# Mutations in a nanobody designed against a Mucorales H15 domain-containing protein

The target, an H15 domain-containing protein from Mucorales (possibly one domain of it): MAATRLSAGKIVKHLIAKNGPMTTQKLFEFVPTYPQQFVSKTHLKQKILKSLEGEGVLYKQVHRETAASKPNWQWQFRNAENVEKYKNAL

The starting nanobody (VHH): EVQLVESGGGLVQPGGSLTLSCAASGFDFSSYIMAWYRQAPGKKRELVAYIKQDGGPLYMKSVKGRFTISRDNAKNSVYLQMNSLRAEDTAVYYCAAWNASLEGDYWGQGTLVTVSS

Here is the predicted structure of the unmutated complex.
Amino acid sequence: MAATRLSAGKIVKHLIAKNGPMTTQKLFEFVPTYPQQFVSKTHLKQKILKSLEGEGVLYKQVHRETAASKPNWQWQFRNAENVEKYKNAL
Amino acid sequence: EVQLVESGGGLVQPGGSLTLSCAASGFDFSSYIMAWYRQAPGKKRELVAYIKQDGGPLYMKSVKGRFTISRDNAKNSVYLQMNSLRAEDTAVYYCAAWNASLEGDYWGQGTLVTVSS
């Protein structure tokens, strides 16, 4: 059976579980894979990611590739307990 | 053939420390998330910690501050340093690996950690 009820929130959690922490831009680069759910970067940031942050599922953390690199903000699970639920589930 | 081989399990007293190691072969280690899971008798297997390809870790709440995951890509190995061990840390610990393109996970056979007086 086809999975016709995929939500952007479930997809975001799946992508972060499979890939590790991701910026909003990196998540949005999956538009070709999920074009029905990832409509705009603003919608992803302001609706989907903010909702998941408000639920306590995700948070933003500062990441630097090296000590000299500019920081960027990555979305990550708050704790490991939720990763397994979404890693292999779409 | 993919292999993940855990070692370092054993019997340790509460408050003690133990280091688990996992040697990997048969895949491009540096392109995988590496992880430790554990399963206590009668309980669901749970993710204890993982470490991203670039070394960024994630921990479960109950081990944060006590356990440290690390990786050595030159040696194709991942480690779990376990400090301040408690009876509830008693479990079989499994090494696991995945990345975005792999369907399913790679798993080791497990190493037993027993925390008891």
């Amino acid at each position: 059976m086809a999975a016709t009820r995929l939500s952007a929130g479930k997809i975001v959690k799946h992508l972060i579980a499979k890939n590790g922490p991701m910026t909003t831009q990196k998540l949005f680069e999956f538009v070709p894979t999920y074009p029905q759910q990832f409509v705009s970067k603003t919608h992803l940031k302001q609706k989907i990611l903010k909702s998941l942050e408000g639920e306590g599922v995700l948070y933003k953390q500062v990441h630097r590739e090296t000590a000299a690199s500019k920081p960027n903000w990555q979305w990550q699970f708050r704790n490991a307990e939720n990763v397994e639920k979404y890693k292999n589930a779409l | 053939e993919v292999q993940l081989v855990e070692s370092g399990g054993g019997l340790v007293q509460p408050g003690g420390s133990l280091t688990l190691s996992c040697a990997a072969s048969g895949f491009d280690f540096s392109s995988y998330i590496m992880a430790w899971y554990r399963q206590a008798p009668g309980k669901k297997r749970e993710l204890v910690a993982y470490i991203k390809q670039d070394g960024g870790p994630l921990y479960m709440k109950s081990v944060k501050g006590r356990f440290t995951i690390s990786r050595d890509n030159a040696k194709n190995s991942v480690y779990l340093q376990m400090n301040s061990l408690r009876a509830e840390d008693t479990a079989v610990y499994y090494c696991a690996a995945w990345n975005a393109s792999l369907e399913g996970d790679y798993w080791g056979q497990g190493t037993l950690v027993t925390v008891s007086s």

The site on the target comprised a helix end and loop from Ile16 to Met22, a strand surface including Gln61, His63, Gln74 and Gln76, and a loop and helix from Arg78 to Lys87. Numbering is sequential along each chain and follows no antibody scheme. Every structure and every verdict on binding was computed, and none was measured.

Each step mutated the parent sequence, meaning the best nanobody up to that point. Mutated residues always belong to the binder.

1. Lys52 to Ser, Leu58 to Gly and Asn99 to Thr were made together. In CDR2, Lys52 had rested on target Gly20 and Pro21, and Leu58 on Gln76, Phe77, Asn79 and Ala80; in CDR3, the Asn99 backbone had hydrogen-bonded to target Lys18. The variant behaved in prediction as a severely compromised binder. It could not be placed reliably, and no single mutation could be blamed.

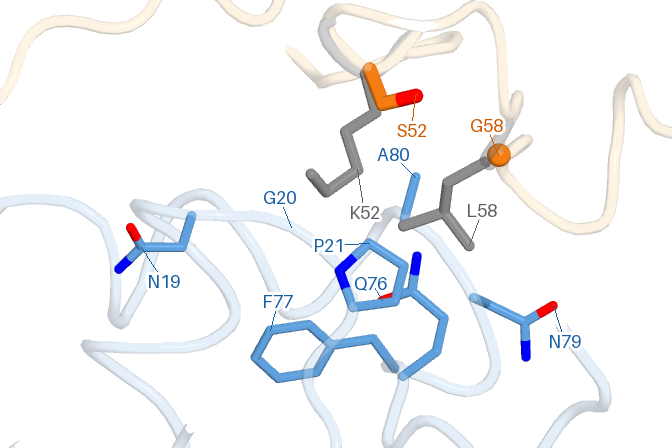
Leu58 to Gly and Lys52 to Ser on the parent pose near target Pro21 and Phe77, with old side chains gray, new ones orange and target residues blue. Only one of the repeated predictions is pictured each time, with dashes for its possible hydrogen bonds; the description keeps to bonds found in a majority of the models.

2. Asp105 to Thr replaced a CDR3 carboxylate that formed a salt bridge with target Lys87 while lying near the like-charged Glu84. The predicted interaction was badly undermined. No dependable complex emerged, which suggested that the bridge outweighed any repulsion.

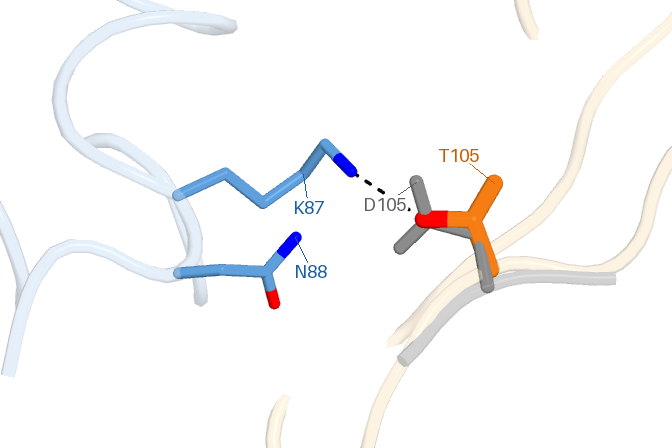
Asp105 to Thr beside target Lys87 and Asn88.

3. Leu58 to Asp, Tyr59 to Phe and Asn99 to Asp altered the leucine lying against target Phe77 and two residues whose backbones bonded to target Ala80 and Lys18, respectively. Compared with the parent sequence, this binder showed a large loss of predicted affinity. Its position was uncertain, but the cost of burying a charge at 58 was one plausible cause.

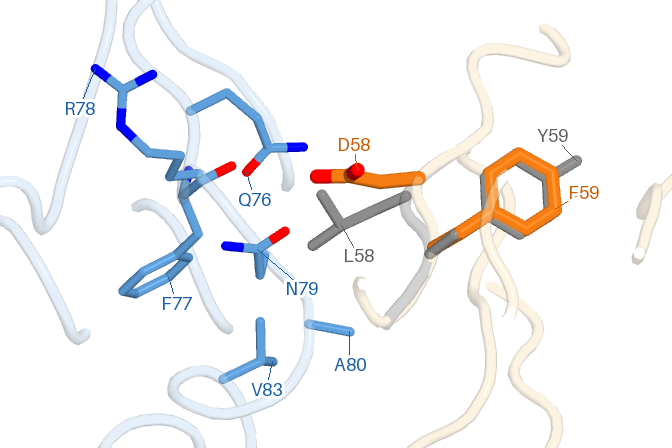
Leu58 to Asp and Tyr59 to Phe on the parent pose, near target Phe77 and Ala80.

4. Asp28 to Thr changed a CDR1 residue with no consistent target contact. The variant was predicted to be neither appreciably stronger nor weaker, and was not kept. Thr28 also stayed clear of the interface, although binder Trp98 gained a hydrogen bond to the target Lys18 backbone.

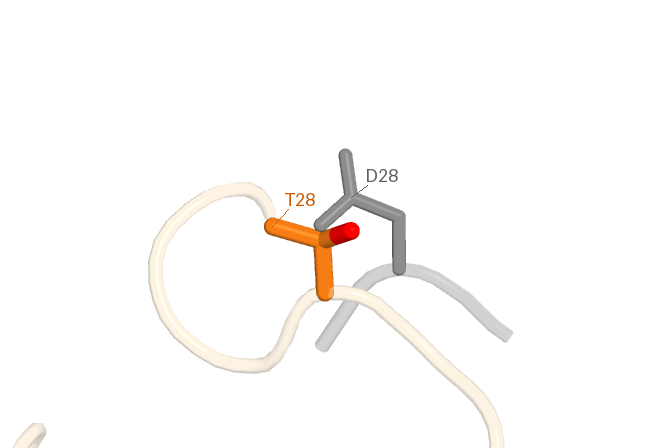
Asp28 to Thr, with no target residue close enough to draw.

5. Trp98 to Gln removed a CDR3 indole that lay against target Lys18 and Lys87 and hydrogen-bonded to the Ala17 backbone. Modelled recognition of the target was far poorer, with no trustworthy binding geometry. Glutamine can also donate a hydrogen bond, but probably could not replace a broad ring against the lysines' aliphatic stems.

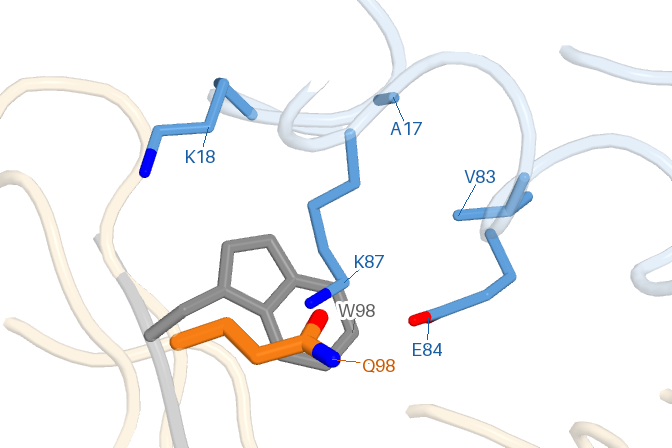
Trp98 to Gln on the parent pose, near target Ala17, Lys18 and Lys87.

6. Lys52 to Ser, now alone, shortened the side chain over target Gly20 and Pro21. The variant behaved as an improved binder in the calculation and became the parent sequence. Ser52 still touched Pro21, while binder Asp54 and Lys61 gained packing against target His63 and Glu81, respectively. A smaller residue may have let this version of the loop settle more comfortably.

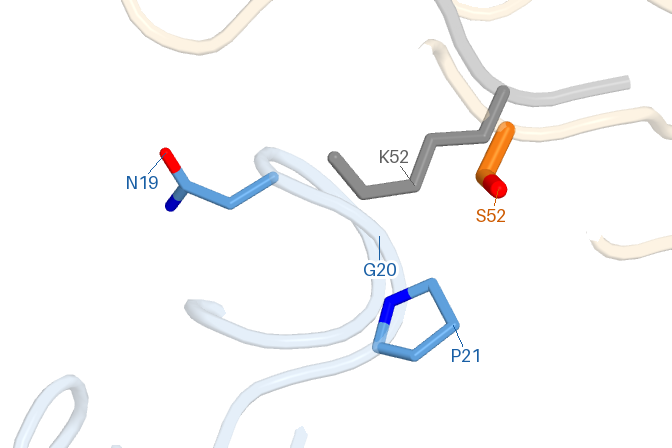
Lys52 to Ser beside target Asn19, Gly20 and Pro21.

7. Tyr50 to Ser, Tyr59 to Ala and Trp98 to Leu replaced three aromatics. Tyr50 had hydrogen-bonded to target Gln76 and leaned on Val83, Tyr59 had bonded through its backbone to Ala80, and Trp98 had engaged Ala17, Lys18 and Lys87. Together the mutations greatly weakened the computed interaction. No reliable arrangement was found, and I suspect the lost ring surface, without being able to single out a position.

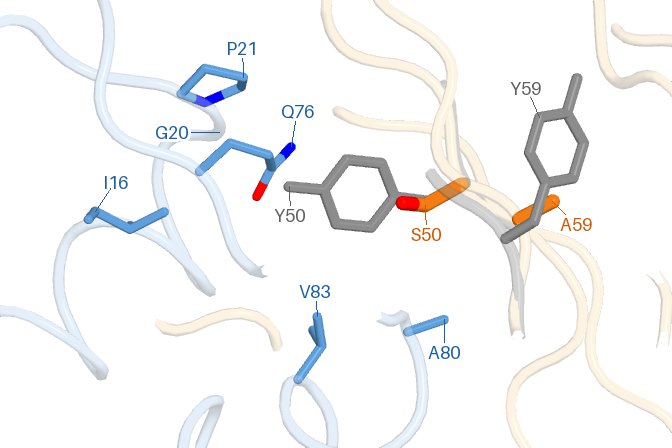
Tyr50 to Ser and Tyr59 to Ala on the parent pose, near target Gln76, Ala80 and Val83.

8. Ser52 to Thr added a methyl group to the residue touching target Pro21. Relative to the parent sequence, this binder showed a gain in predicted affinity, and it was carried forward. Thr52 touched the same proline; a snugger fit was possible, but the contacts did not explain the gain.

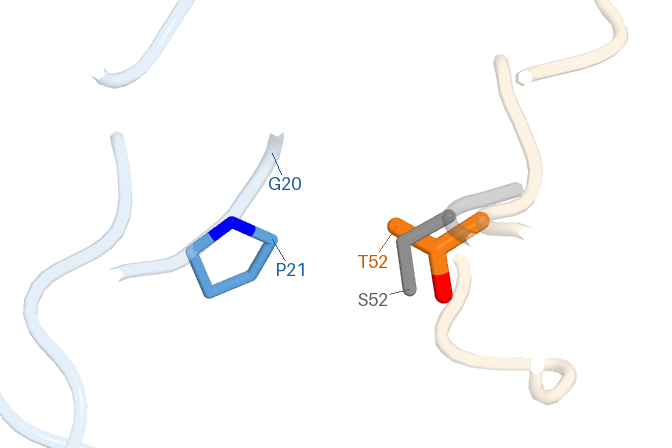
Ser52 to Thr beside target Gly20 and Pro21.

9. Ala100 to Ser put a hydroxyl on a CDR3 residue that only grazed target Lys18 and Asn19. The variant was expected to bind about as strongly as the parent sequence, which was retained. Serine remained just as peripheral, probably explaining the indifference.

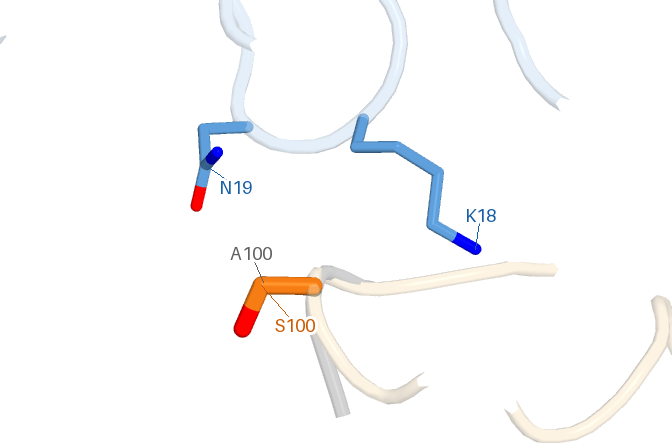
Ala100 to Ser beside target Lys18 and Asn19.

10. Asp54 to Gln, Leu58 to Ala and Ala100 to Ser were combined. Asp54 had hydrogen-bonded to target His63, Leu58 had covered the patch from Gln76 to Ala80, and Ala100 had skimmed Lys18 and Asn19. Predicted recognition was much poorer. Gln54 stayed against His63 and bonded to target Gln74, and Ser100 bonded to Asn19, but Ala58 scarcely reached Ala80. The hydrogen bonds from binder Tyr50 to Gln76 and from Tyr59 to Ala80 also disappeared. The new contacts apparently could not compensate for a loosened centre.

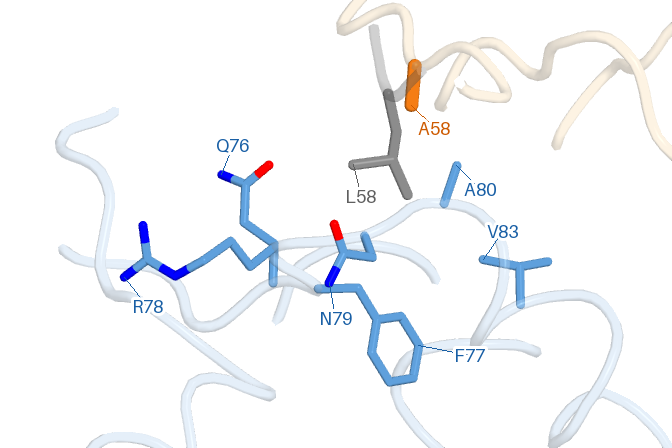
Leu58 to Ala beside target Gln76, Phe77, Asn79 and Ala80.

11. Tyr50 to Phe deleted the hydroxyl that bonded to target Gln76, leaving the ring that met Val83. The variant was modelled as a heavily compromised binder. Phe50 still met Val83, but the Gln76 bond was gone, as was that between binder Trp98 and target Ala17. The hydroxyl seemed to help hold the wider interface in register.

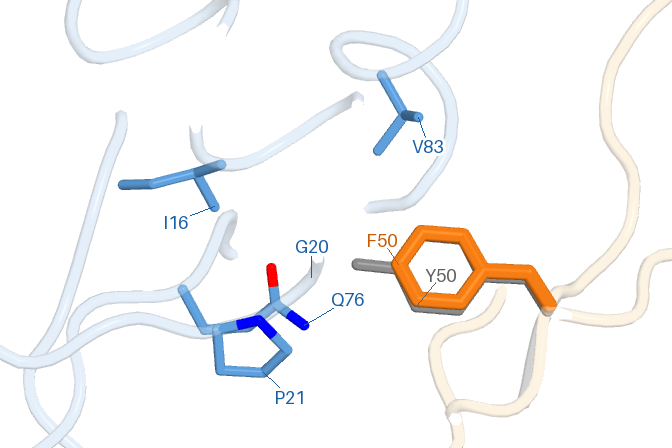
Tyr50 to Phe beside target Pro21, Gln76 and Val83.

12. Thr52 to Lys, Gln53 to Thr and Asp54 to Gly rewrote a stretch of CDR2. Thr52 had touched target Pro21, Gln53 had no regular partner, and Asp54 had bonded to target His63. The predicted interaction was reinforced, and all three mutations entered the parent sequence. Lys52 lay along target Asn19 to Pro21 and hydrogen-bonded to the backbones of both, while the Gly54 backbone bonded to target His63 and Gln74. Thr53 remained free. Binder Ile33 now met Asn19, and Tyr50 settled against Pro21 and Gln76. Since replacing lysine had helped in step 6, its value probably depended on its neighbours, perhaps through glycine's backbone freedom.

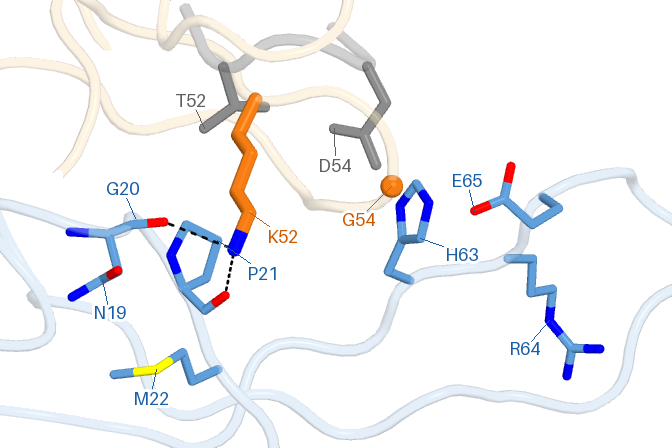
Thr52 to Lys and Asp54 to Gly beside target Asn19, Pro21 and His63.

13. Leu58 to Asn put an amide of similar size where leucine contacted target Gln76, Phe77, Asn79 and Ala80. Against the parent sequence, computed affinity fell sharply. The complex was poorly defined, but the result suggested that this patch needed a nonpolar partner as well as bulk.

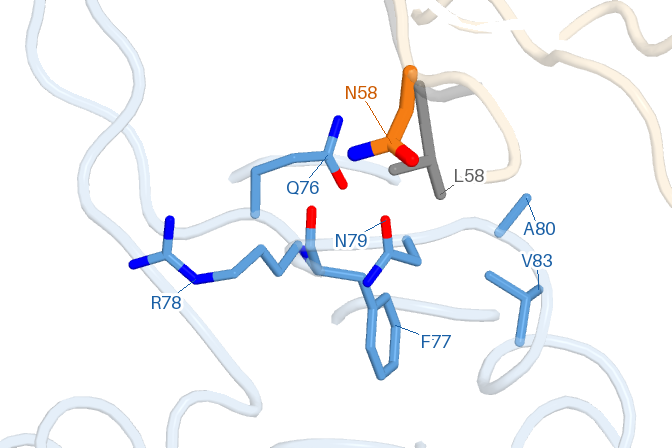
Leu58 to Asn on the parent pose, near target Phe77 and Ala80.

14. Tyr50 to Gly removed the whole side chain lying among target Pro21, Gln76 and Val83. This variant was predicted to be much the weaker binder, and had no convincing placement. Presumably it forfeited both the ring packing and the Gln76 hydrogen bond.

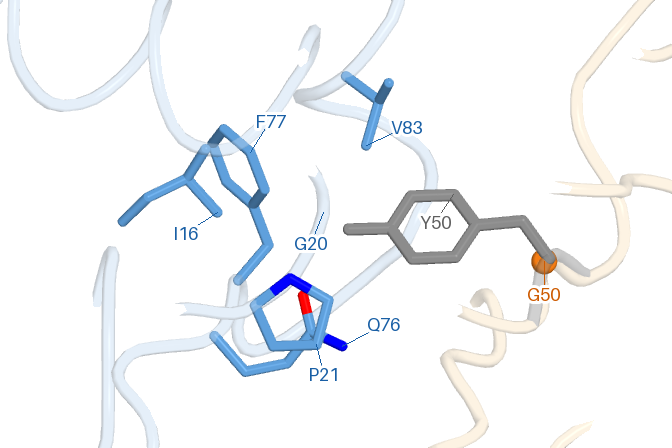
Tyr50 to Gly on the parent pose, near target Pro21, Gln76 and Val83.

15. Asp105 to Lys reversed the charge paired with target Lys87. Computed recognition was far worse. Lys105 formed a salt bridge with target Glu84 but also pressed against the positive Lys87, and binder Trp98 lost its bond to target Ala17. Taken with step 2, this pointed to a need for negative charge here.

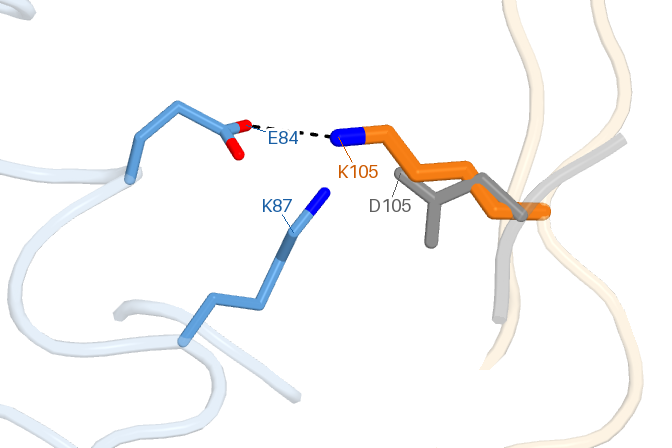
Asp105 to Lys beside target Glu84 and Lys87.

16. Gly56 to Tyr added a large ring where the CDR2 backbone hydrogen-bonded to target Gln74 and Gln76. In the model, the variant behaved as a greatly impaired binder. Tyr56 reached target Gln61 and bonded to the Val62 backbone, but the original bonds vanished, and binder Tyr50 and Lys52 lost some packing. Glycine probably allowed a close approach that the ring prevented.

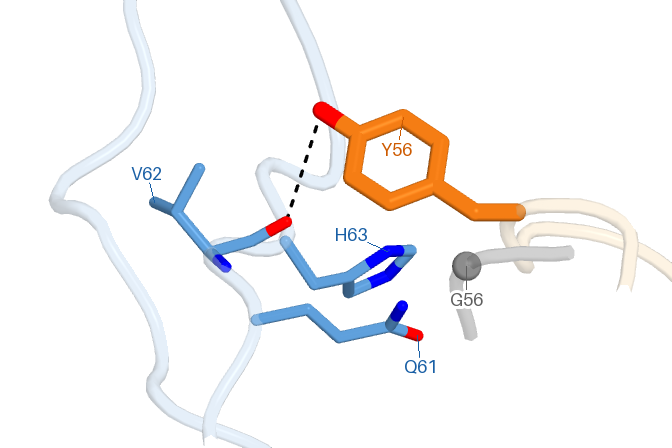
Gly56 to Tyr beside target Gln61, Val62 and His63.

17. Tyr50 to Phe, Pro57 to Gln and Tyr59 to Phe came together. The Tyr50 hydroxyl had bonded to target Gln76, and the backbones of Pro57 and Tyr59 to target Gln61 and Ala80, respectively. The predicted interaction was severely undermined, leaving no interpretable contacts. Given step 11, losing the hydroxyl at 50 may have sufficed, though the other mutations could have contributed.

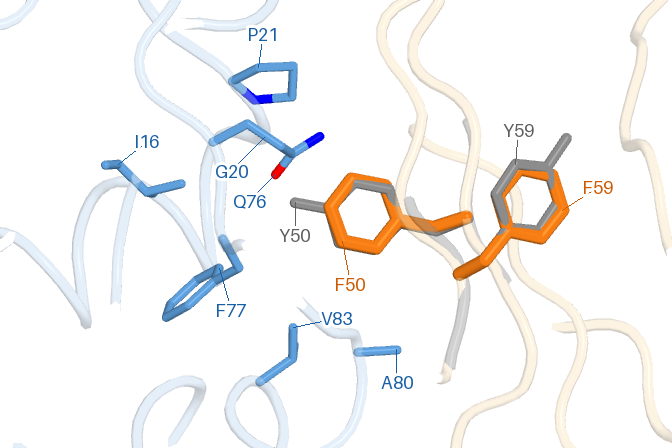
Tyr50 to Phe and Tyr59 to Phe on the parent pose, near target Gln76 and Ala80.

18. Leu58 to Ser placed a small polar residue where leucine met target Phe77 and its neighbours. In comparison with the parent sequence, this binder showed a steep loss of expected affinity. It could not be positioned with confidence; serine likely offered too little reach and too little nonpolar surface.

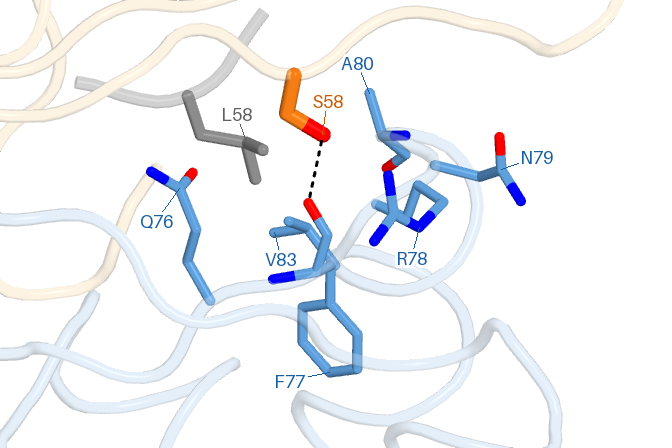
Leu58 to Ser on the parent pose, near target Gln76, Phe77 and Ala80.

The best design overall was the variant from step 12: EVQLVESGGGLVQPGGSLTLSCAASGFDFSSYIMAWYRQAPGKKRELVAYIKTGGGPLYMKSVKGRFTISRDNAKNSVYLQMNSLRAEDTAVYYCAAWNASLEGDYWGQGTLVTVSS

It differed from the start only by Gln53 to Thr and Asp54 to Gly, since position 52 had returned to lysine. Its predicted binding was nevertheless far better, and its interface was modelled with confidence.

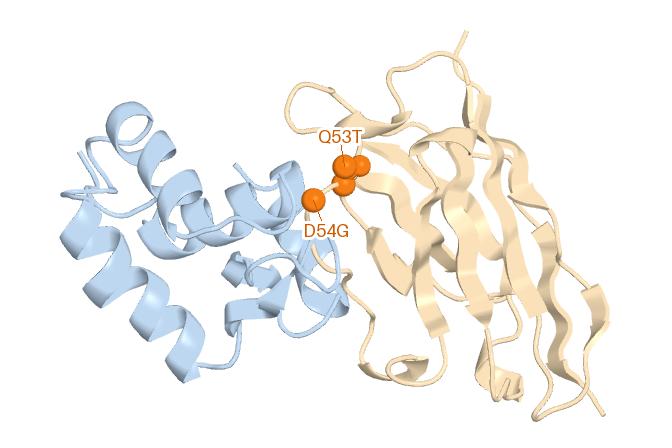
The final complex, with the target pale blue, the binder pale orange and the changes Gln53 to Thr and Asp54 to Gly marked by orange spheres.

Against this target, the predictions favored an interface centred on the binder's CDR2. Position 50 needed tyrosine, with its ring against target Pro21 and Val83 and its hydroxyl on Gln76. Position 58 needed leucine's nonpolar bulk over target Gln76, Phe77, Asn79 and Ala80. Glycines at 54 and 56 brought the backbone against the target strands, and alongside Thr53 and Gly54, Lys52 reached the target backbone at Asn19 and Pro21. With Gln53 and Asp54, serine or threonine was preferred at 52.

In CDR3, the predictions favored tryptophan at 98, between target Lys18 and Lys87, and an acid at 105 to pair with Lys87. Framework residues Tyr37, Leu47, Lys61 and Lys64 contacted the target between Arg78 and Lys87 but were never varied, while binder positions 28 and 100 tolerated the small changes tried. The mutations to avoid were small or polar residues at 58, loss of the hydroxyl or ring at 50, bulk at 56, loss of the indole at 98, and a neutral or positive residue at 105.